# Nanobody mutations against a Hydrogenophaga BPSL0761 family protein

The target is a BPSL0761 family protein from an unclassified Hydrogenophaga: MTTPAERTRALRVASELLQDLVLRQDVPADLRVRAQRVLHHYPEEWQLRMMAEDWQRLGISTFGLEPEPGRPDPLDQLLTLKLRQG

The starting binder is a nanobody (VHH): QVQLVETGGGLVQPGGSLRLSCTASGFPIDSHIINWVRQAPGKGLEWLSGITGYGGSTYYADSVKGRFTISRDNAKNTLYLQMNSLQPDDTAVYFCAKNVYFLDGSDLNSISFAYWGQGTQVTVSS

The site is mostly helical. It includes target residues from Arg12 to Gln25, a second stretch from Ala29 to Glu45, and a patch from Gln77 to Gln85. Numbering is sequential along each chain, with no antibody scheme, and residues belong to the binder unless marked as the target's.

All structures and outcomes here come from computer prediction, and none has been measured. Each mutant is built on and compared with the baseline, the best design up to that point.

## Aspartate 30 to serine

Asp30 lies in CDR1, and its contacts are unknown because the starting design cannot be placed reliably on the target. The mutation is predicted to improve binding greatly, and the mutant becomes the baseline. A defined pose appears, although Ser30 makes no consistent contact. Removing a negative charge may ease repulsion from acidic target residues such as Glu45.

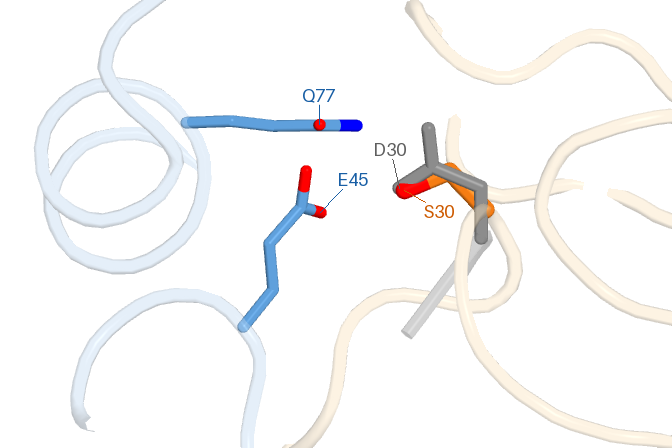
Aspartate 30 to serine, with the old side chain in gray, the new one in orange, and target Glu45 and Gln77 in blue. Each close-up shows one of several predicted models, with close polar atoms joined by dashes; some don't hold up in repeat predictions, and the text doesn't count them.

## Isoleucine 33 to threonine, glycine 53 to serine, phenylalanine 102 to proline

Ile33 in CDR1 rests against target Gln19, Val22 and Leu23, and the backbone of Gly53 in CDR2 hydrogen-bonds to target Gln19. Phe102 in CDR3 covers target Val22 and Arg32.

This mutant is expected to reduce affinity and is dropped. The Thr33 and Ser53 side chains bond to target Gln19, while Pro102 meets target Leu23 and makes a backbone bond to target Arg32. Positions 33 and 102 both lose target Val22, suggesting that the new hydrogen bonds do not repay the lost hydrophobic packing.

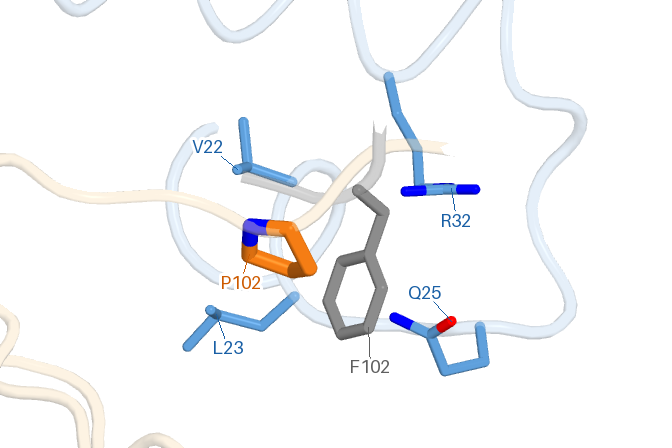
Phenylalanine 102 to proline, with target Val22, Leu23, Gln25 and Arg32.

## Histidine 32 to lysine, isoleucine 33 to threonine, serine 57 to glutamine, serine 106 to asparagine

His32 hydrogen-bonds to target Glu44 and Ser57 to target Asp20. Ile33 lies on target Gln19, Val22 and Leu23, and Ser106 grazes target Arg32. The set is predicted to impair binding severely, leaving no reliable pose. Disturbing two hydrogen bonds and a hydrophobic contact together may be too much.

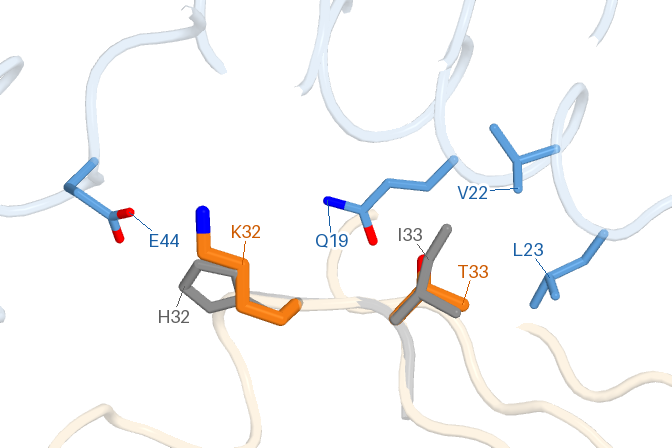
Isoleucine 33 to threonine and histidine 32 to lysine, overlaid on the baseline pose with target Gln19, Val22, Leu23 and Glu44.

## Glycine 55 to glutamate, leucine 103 to phenylalanine, serine 106 to asparagine

All three original residues make only light contact: Gly55 with target Glu16, Leu103 with target Ala29 and Val33, and Ser106 with target Arg32. Together the mutations are expected to reduce affinity, so the baseline stands. Glu55, Thr52 and Tyr54 gain hydrogen bonds to target Glu16, but Ser57 loses its bond to target Asp20. Placing two carboxylates close together may outweigh the gains.

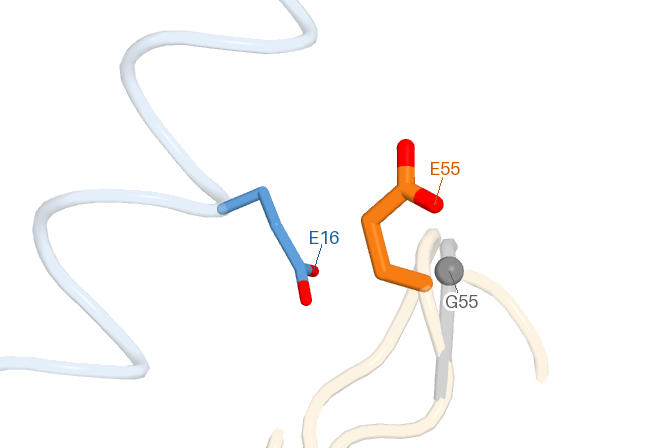
Glycine 55 to glutamate, with target Glu16.

## Serine 31 to proline, tyrosine 59 to arginine, leucine 103 to phenylalanine

The Ser31 backbone bonds to target Gln19, and Leu103 brushes target Ala29 and Val33. Tyr59 in CDR2 hydrogen-bonds to target Asp20 and lies across target Asp20, Leu23 and Arg24.

The mutant is predicted to impair binding greatly and has no dependable pose. Arginine gives up the aromatic ring and may repel target Arg24, while proline could distort CDR1.

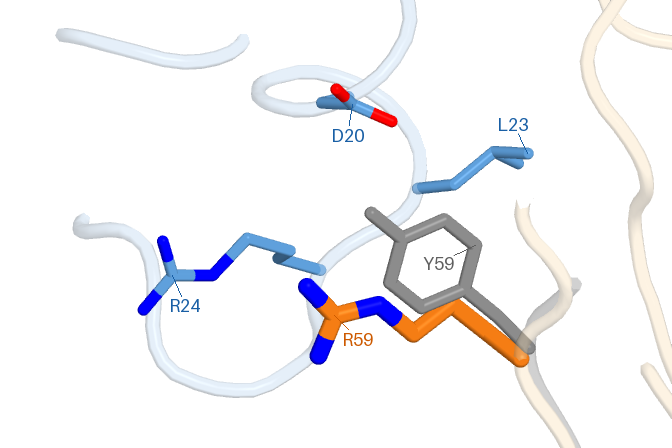
Tyrosine 59 to arginine, overlaid on the baseline pose with target Asp20, Leu23 and Arg24.

## Glycine 53 to serine, tyrosine 54 to glutamine, glycine 55 to threonine, leucine 108 to proline

Gly53 bonds through its backbone to target Gln19, Tyr54 leans on target Arg12, Glu16 and Glu45, and Gly55 just reaches target Glu16. Leu108 in CDR3 has no stable contact. These mutations are expected to enhance affinity, and all four are carried forward.

Ser53 adds a side-chain hydrogen bond to target Gln19. Gln54 bonds to target Arg12, Ser15 and Glu16, and both Thr55 and Thr52 bond to target Glu16. Pro108 grazes target Gln25, Trp47 meets target Leu23, and the Phe102 backbone bonds to target Gln36. Ser31 and Ser57 lose their bonds. Neutral polar groups seem to suit this charged helix face, though no single mutation can be credited.

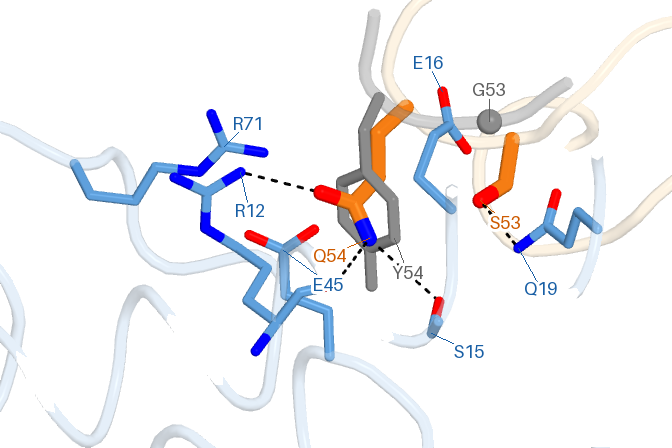
Tyrosine 54 to glutamine and glycine 53 to serine, with target Arg12, Ser15, Glu16 and Gln19.

## Serine 53 to histidine, serine 57 to arginine, tyrosine 59 to lysine

Ser53 holds target Gln19 through backbone and side chain, Ser57 skims target Asp20, and Tyr59 spans target Asp20, Leu23 and Arg24. Replacing them is predicted to impair binding sharply, and the nanobody's placement becomes uncertain. Crowding at position 53 and loss of the tyrosine ring are plausible causes.

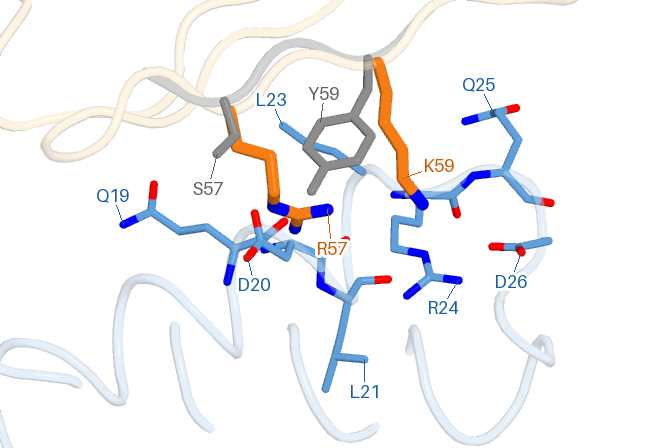
Tyrosine 59 to lysine and serine 57 to arginine, overlaid on the baseline pose with target Asp20, Leu23 and Arg24.

## Isoleucine 51 to valine, serine 53 to arginine, glycine 56 to phenylalanine, serine 57 to asparagine

Ser53 bonds to target Gln19, while Ile51, Gly56 and Ser57 lightly touch target Leu23, Glu16 and Asp20, respectively. The combination is expected to reduce affinity greatly.

Arg53 bonds to target Ser15 and Asn57 to target Asp20, Val51 stays marginal, and Phe56 finds no steady partner. Meanwhile Trp47 loses target Leu23, Thr52 its bond to target Glu16, and Gln54 its bond to the target Arg12 backbone. The added bulk probably unsettles CDR2.

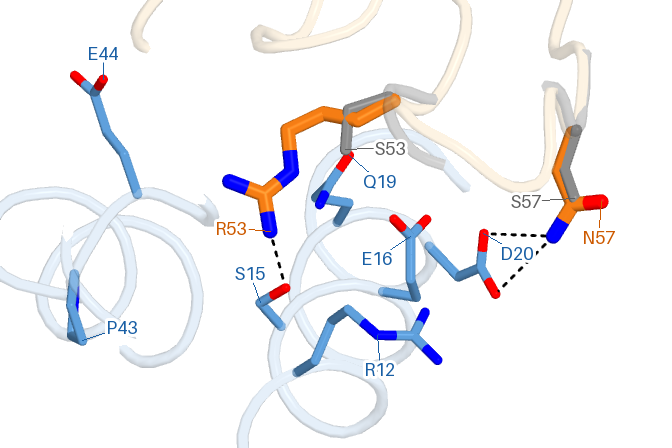
Serine 53 to arginine and serine 57 to asparagine, with target Ser15, Glu16, Gln19 and Asp20.

## Asparagine 35 to arginine, serine 53 to histidine, threonine 55 to glycine

Asn35 sits at the edge of target Leu23, while Ser53 and Thr55 bond to target Gln19 and Glu16, respectively. This mutant is predicted to impair binding severely, and no clear pose emerges. Glycine removes a bonding hydroxyl, and the two larger side chains may not fit.

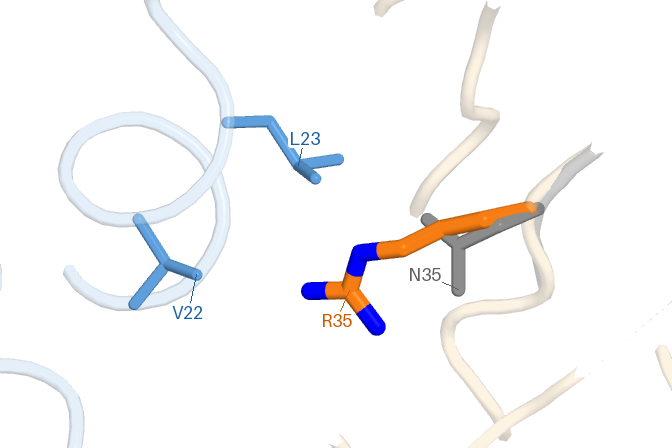
Asparagine 35 to arginine, overlaid on the baseline pose with target Val22 and Leu23.

## Threonine 55 to valine, tyrosine 59 to tryptophan, phenylalanine 102 to isoleucine

Thr55 bonds to target Glu16 and Tyr59 to target Asp20, while Phe102 contacts target Val22, Arg32 and Gln36. A large reduction in affinity is expected, with no trustworthy pose. Valine and tryptophan both lack the hydroxyl of the residue they replace, which may cost the bonds to these acidic partners. Isoleucine also lacks phenylalanine's flat packing surface.

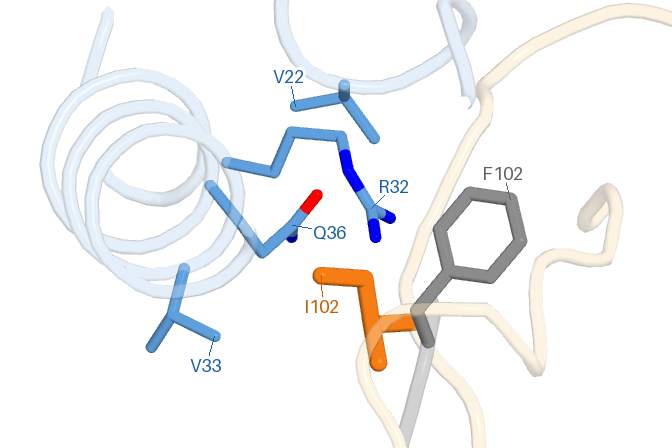
Phenylalanine 102 to isoleucine, with target Val22, Arg32, Val33 and Gln36.

## Threonine 52 to lysine, serine 53 to methionine, tyrosine 59 to asparagine, tyrosine 101 to glutamate

Thr52, Ser53 and Tyr59 hydrogen-bond along one helix, to target Glu16, Gln19 and Asp20 in turn. Tyr101 brushes target Gln36 and His40. The mutations are predicted to impair binding greatly, and the new contacts cannot be assigned. Removing three CDR2 hydroxyls likely dismantles the polar network.

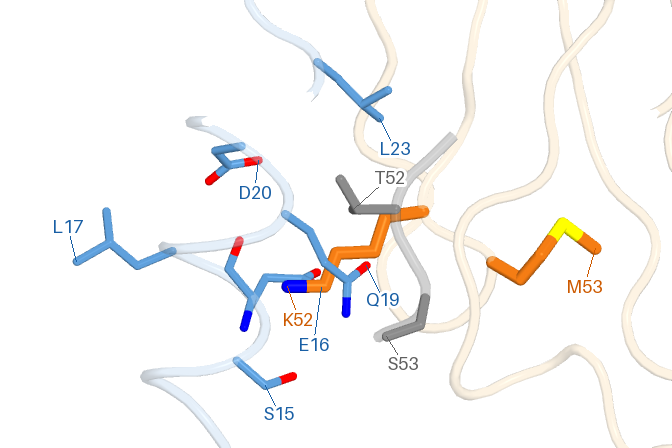
Threonine 52 to lysine and serine 53 to methionine, overlaid on the baseline pose with target Glu16, Gln19 and Asp20.

## Isoleucine 33 to threonine

In this baseline, Ile33 sits against target Gln19 and Leu23. On its own, the mutation is expected to reduce affinity. Thr33 keeps both partners and Asn74 gains a backbone bond to target Gln77, but Gln54 loses its bond to the target Arg12 backbone. A smaller, more polar side chain probably buries target Leu23 less well, which may also have hurt the earlier mutants carrying Thr33.

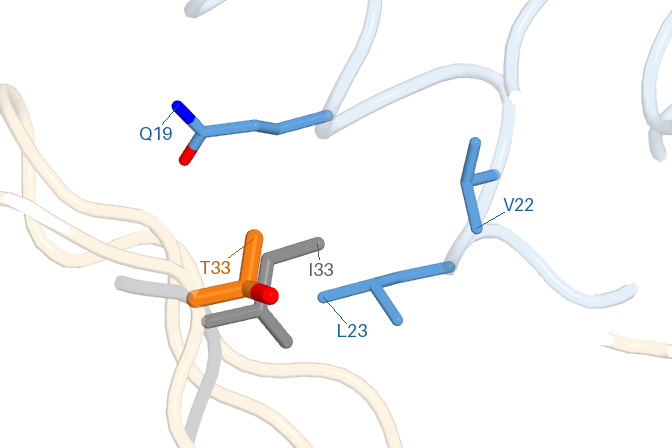
Isoleucine 33 to threonine, with target Gln19, Val22 and Leu23.

## Isoleucine 33 to valine, serine 53 to glycine, glutamine 54 to tyrosine, proline 108 to glutamate

Ile33 contacts target Gln19 and Leu23, and Pro108 grazes target Gln25. Between them, Ser53 and Gln54 bond to target Arg12, Ser15, Glu16 and Gln19. The set is predicted to impair binding heavily and yields no settled pose. Reverting positions 53 and 54 presumably sacrifices hydrogen bonds, while valine may loosen the packing.

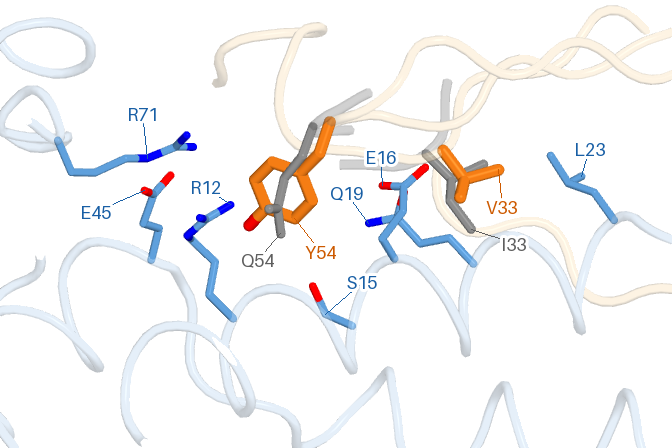
Glutamine 54 to tyrosine and isoleucine 33 to valine, with target Arg12, Ser15, Glu16, Gln19 and Leu23.

## Glycine 26 to proline, serine 57 to glutamine, tyrosine 101 to valine, serine 106 to asparagine

The Gly26 backbone bonds to target Gln85. The other contacts are faint: Ser57 with target Asp20, Tyr101 with target Gln36 and His40, and Ser106 with target Ala29.

Affinity is expected to stay about the same, and the baseline is kept. Pro26 skims target Leu78, Leu81 and Gln85, Gln57 and Val101 remain marginal, and Asn106 has no steady partner. Phe102 loses its bond to target Gln36. The mutated positions appear tolerant, perhaps because they are peripheral.

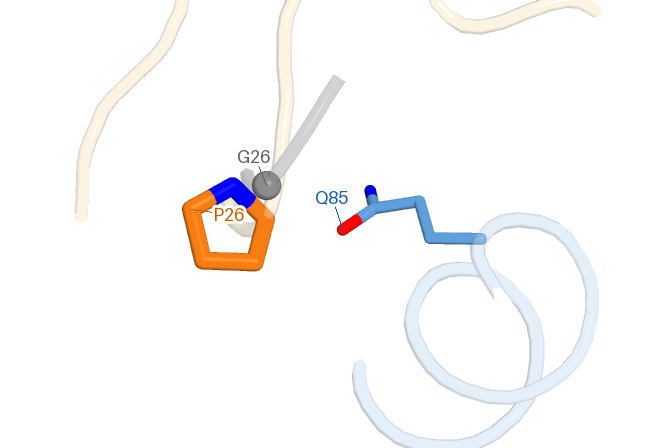
Glycine 26 to proline, with target Gln85.

## Asparagine 35 to tryptophan, isoleucine 51 to phenylalanine, tyrosine 101 to histidine

Asn35 and Ile51 only just reach target Leu23, and Tyr101 brushes target Gln36 and His40. This mutant is expected to reduce affinity drastically and cannot be placed with confidence. Positions 35 and 51 usually pack into a nanobody's own structure, so large rings there may displace the binding loops.

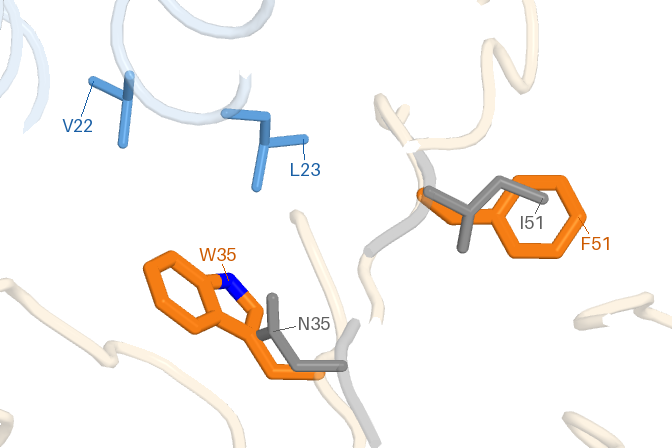
Asparagine 35 to tryptophan and isoleucine 51 to phenylalanine, overlaid on the baseline pose with target Val22 and Leu23.

## Serine 106 to aspartate

Ser106 in CDR3 makes glancing contact with target Ala29. Predicted binding is essentially unchanged, so the mutation is not kept. Asp106 has no consistent contact, which may explain why its charge is tolerated. Tyr101 settles against target His40 and Phe102 against target Val33, while the Phe102 backbone bond to target Gln36 disappears.

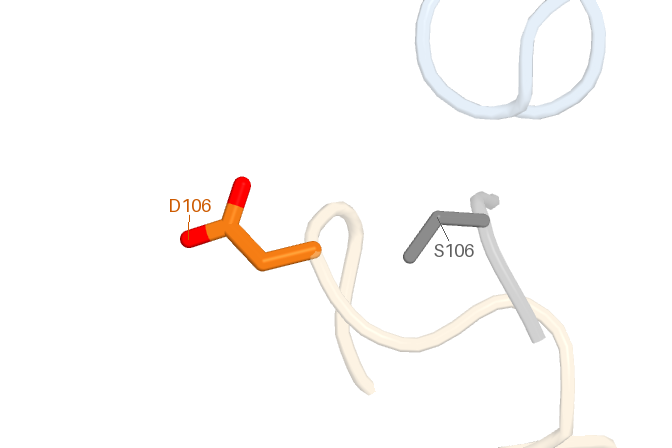
Serine 106 to aspartate, with the old binder overlaid on the new pose and no target residue near enough to draw.

## Isoleucine 34 to threonine, valine 100 to isoleucine, serine 106 to aspartate

Ile34 in CDR1 has no stable target contact. In CDR3, Val100 lightly touches target Val22, Leu23 and Gln36, and Ser106 grazes target Ala29. The mutant is predicted to improve binding and becomes the baseline.

Thr34 stays off the target, and Ile100 and Asp106 touch it only faintly. Pro108 now rests on target Ala29, while Tyr101 and Phe102 change contacts as they do with Asp106 alone. Since that single mutation is neutral, Thr34 or Ile100 probably contributes, perhaps by adjusting loop shape. Their own contacts do not explain the gain.

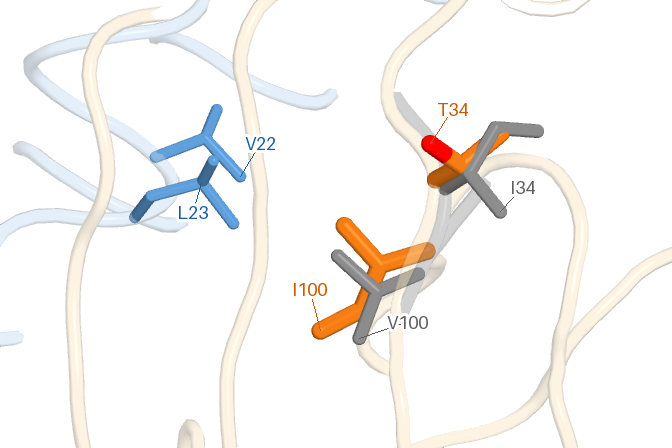
Valine 100 to isoleucine and isoleucine 34 to threonine, with target Val22 and Leu23.

## The resulting design and what the target wants

The best design carries Ser30, Thr34, Ser53, Gln54, Thr55, Ile100, Asp106 and Pro108. It is predicted to bind far better than the start, with moderate confidence in the modelled interface.

Its sequence is: QVQLVETGGGLVQPGGSLRLSCTASGFPISSHITNWVRQAPGKGLEWLSGITSQTGSTYYADSVKGRFTISRDNAKNTLYLQMNSLQPDDTAVYFCAKNIYFLDGDDPNSISFAYWGQGTQVTVSS

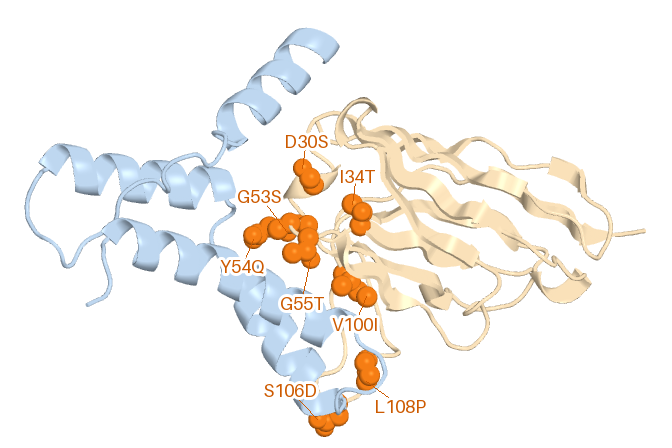
The final complex, with the target in pale blue, the binder in pale orange, and side chains that differ from the start as orange spheres.

The predictions favor neutral hydrogen-bonding side chains in CDR2, where Thr52, Ser53, Gln54 and Thr55 engage target Arg12, Ser15, Glu16 and Gln19. Next to them, they favor hydrophobic cover for target Val22 and Leu23, supplied by aliphatic Ile33 and aromatic Trp47, Tyr59 and Phe102. Tyr59 also bonds to target Asp20, and Phe102 extends onto target Arg32, Val33 and Gln36. Further support comes from His32 on target Glu44, Tyr101 on target Gln36 and His40, and Pro28 on target Gln77, Leu78 and Leu81.

Single mutations argue against aspartate at position 30 and threonine at 33. Combined mutations, where blame is less certain, argue against bulky residues at 35 and 53, an acid at 55, and replacing Tyr59 or Phe102. Positions 26, 57, 101 and 106 accept some variation. Overall, the predictions favor a compact polar CDR2 beside intact hydrophobic packing, and disfavor new hydrogen bonds gained at the expense of either.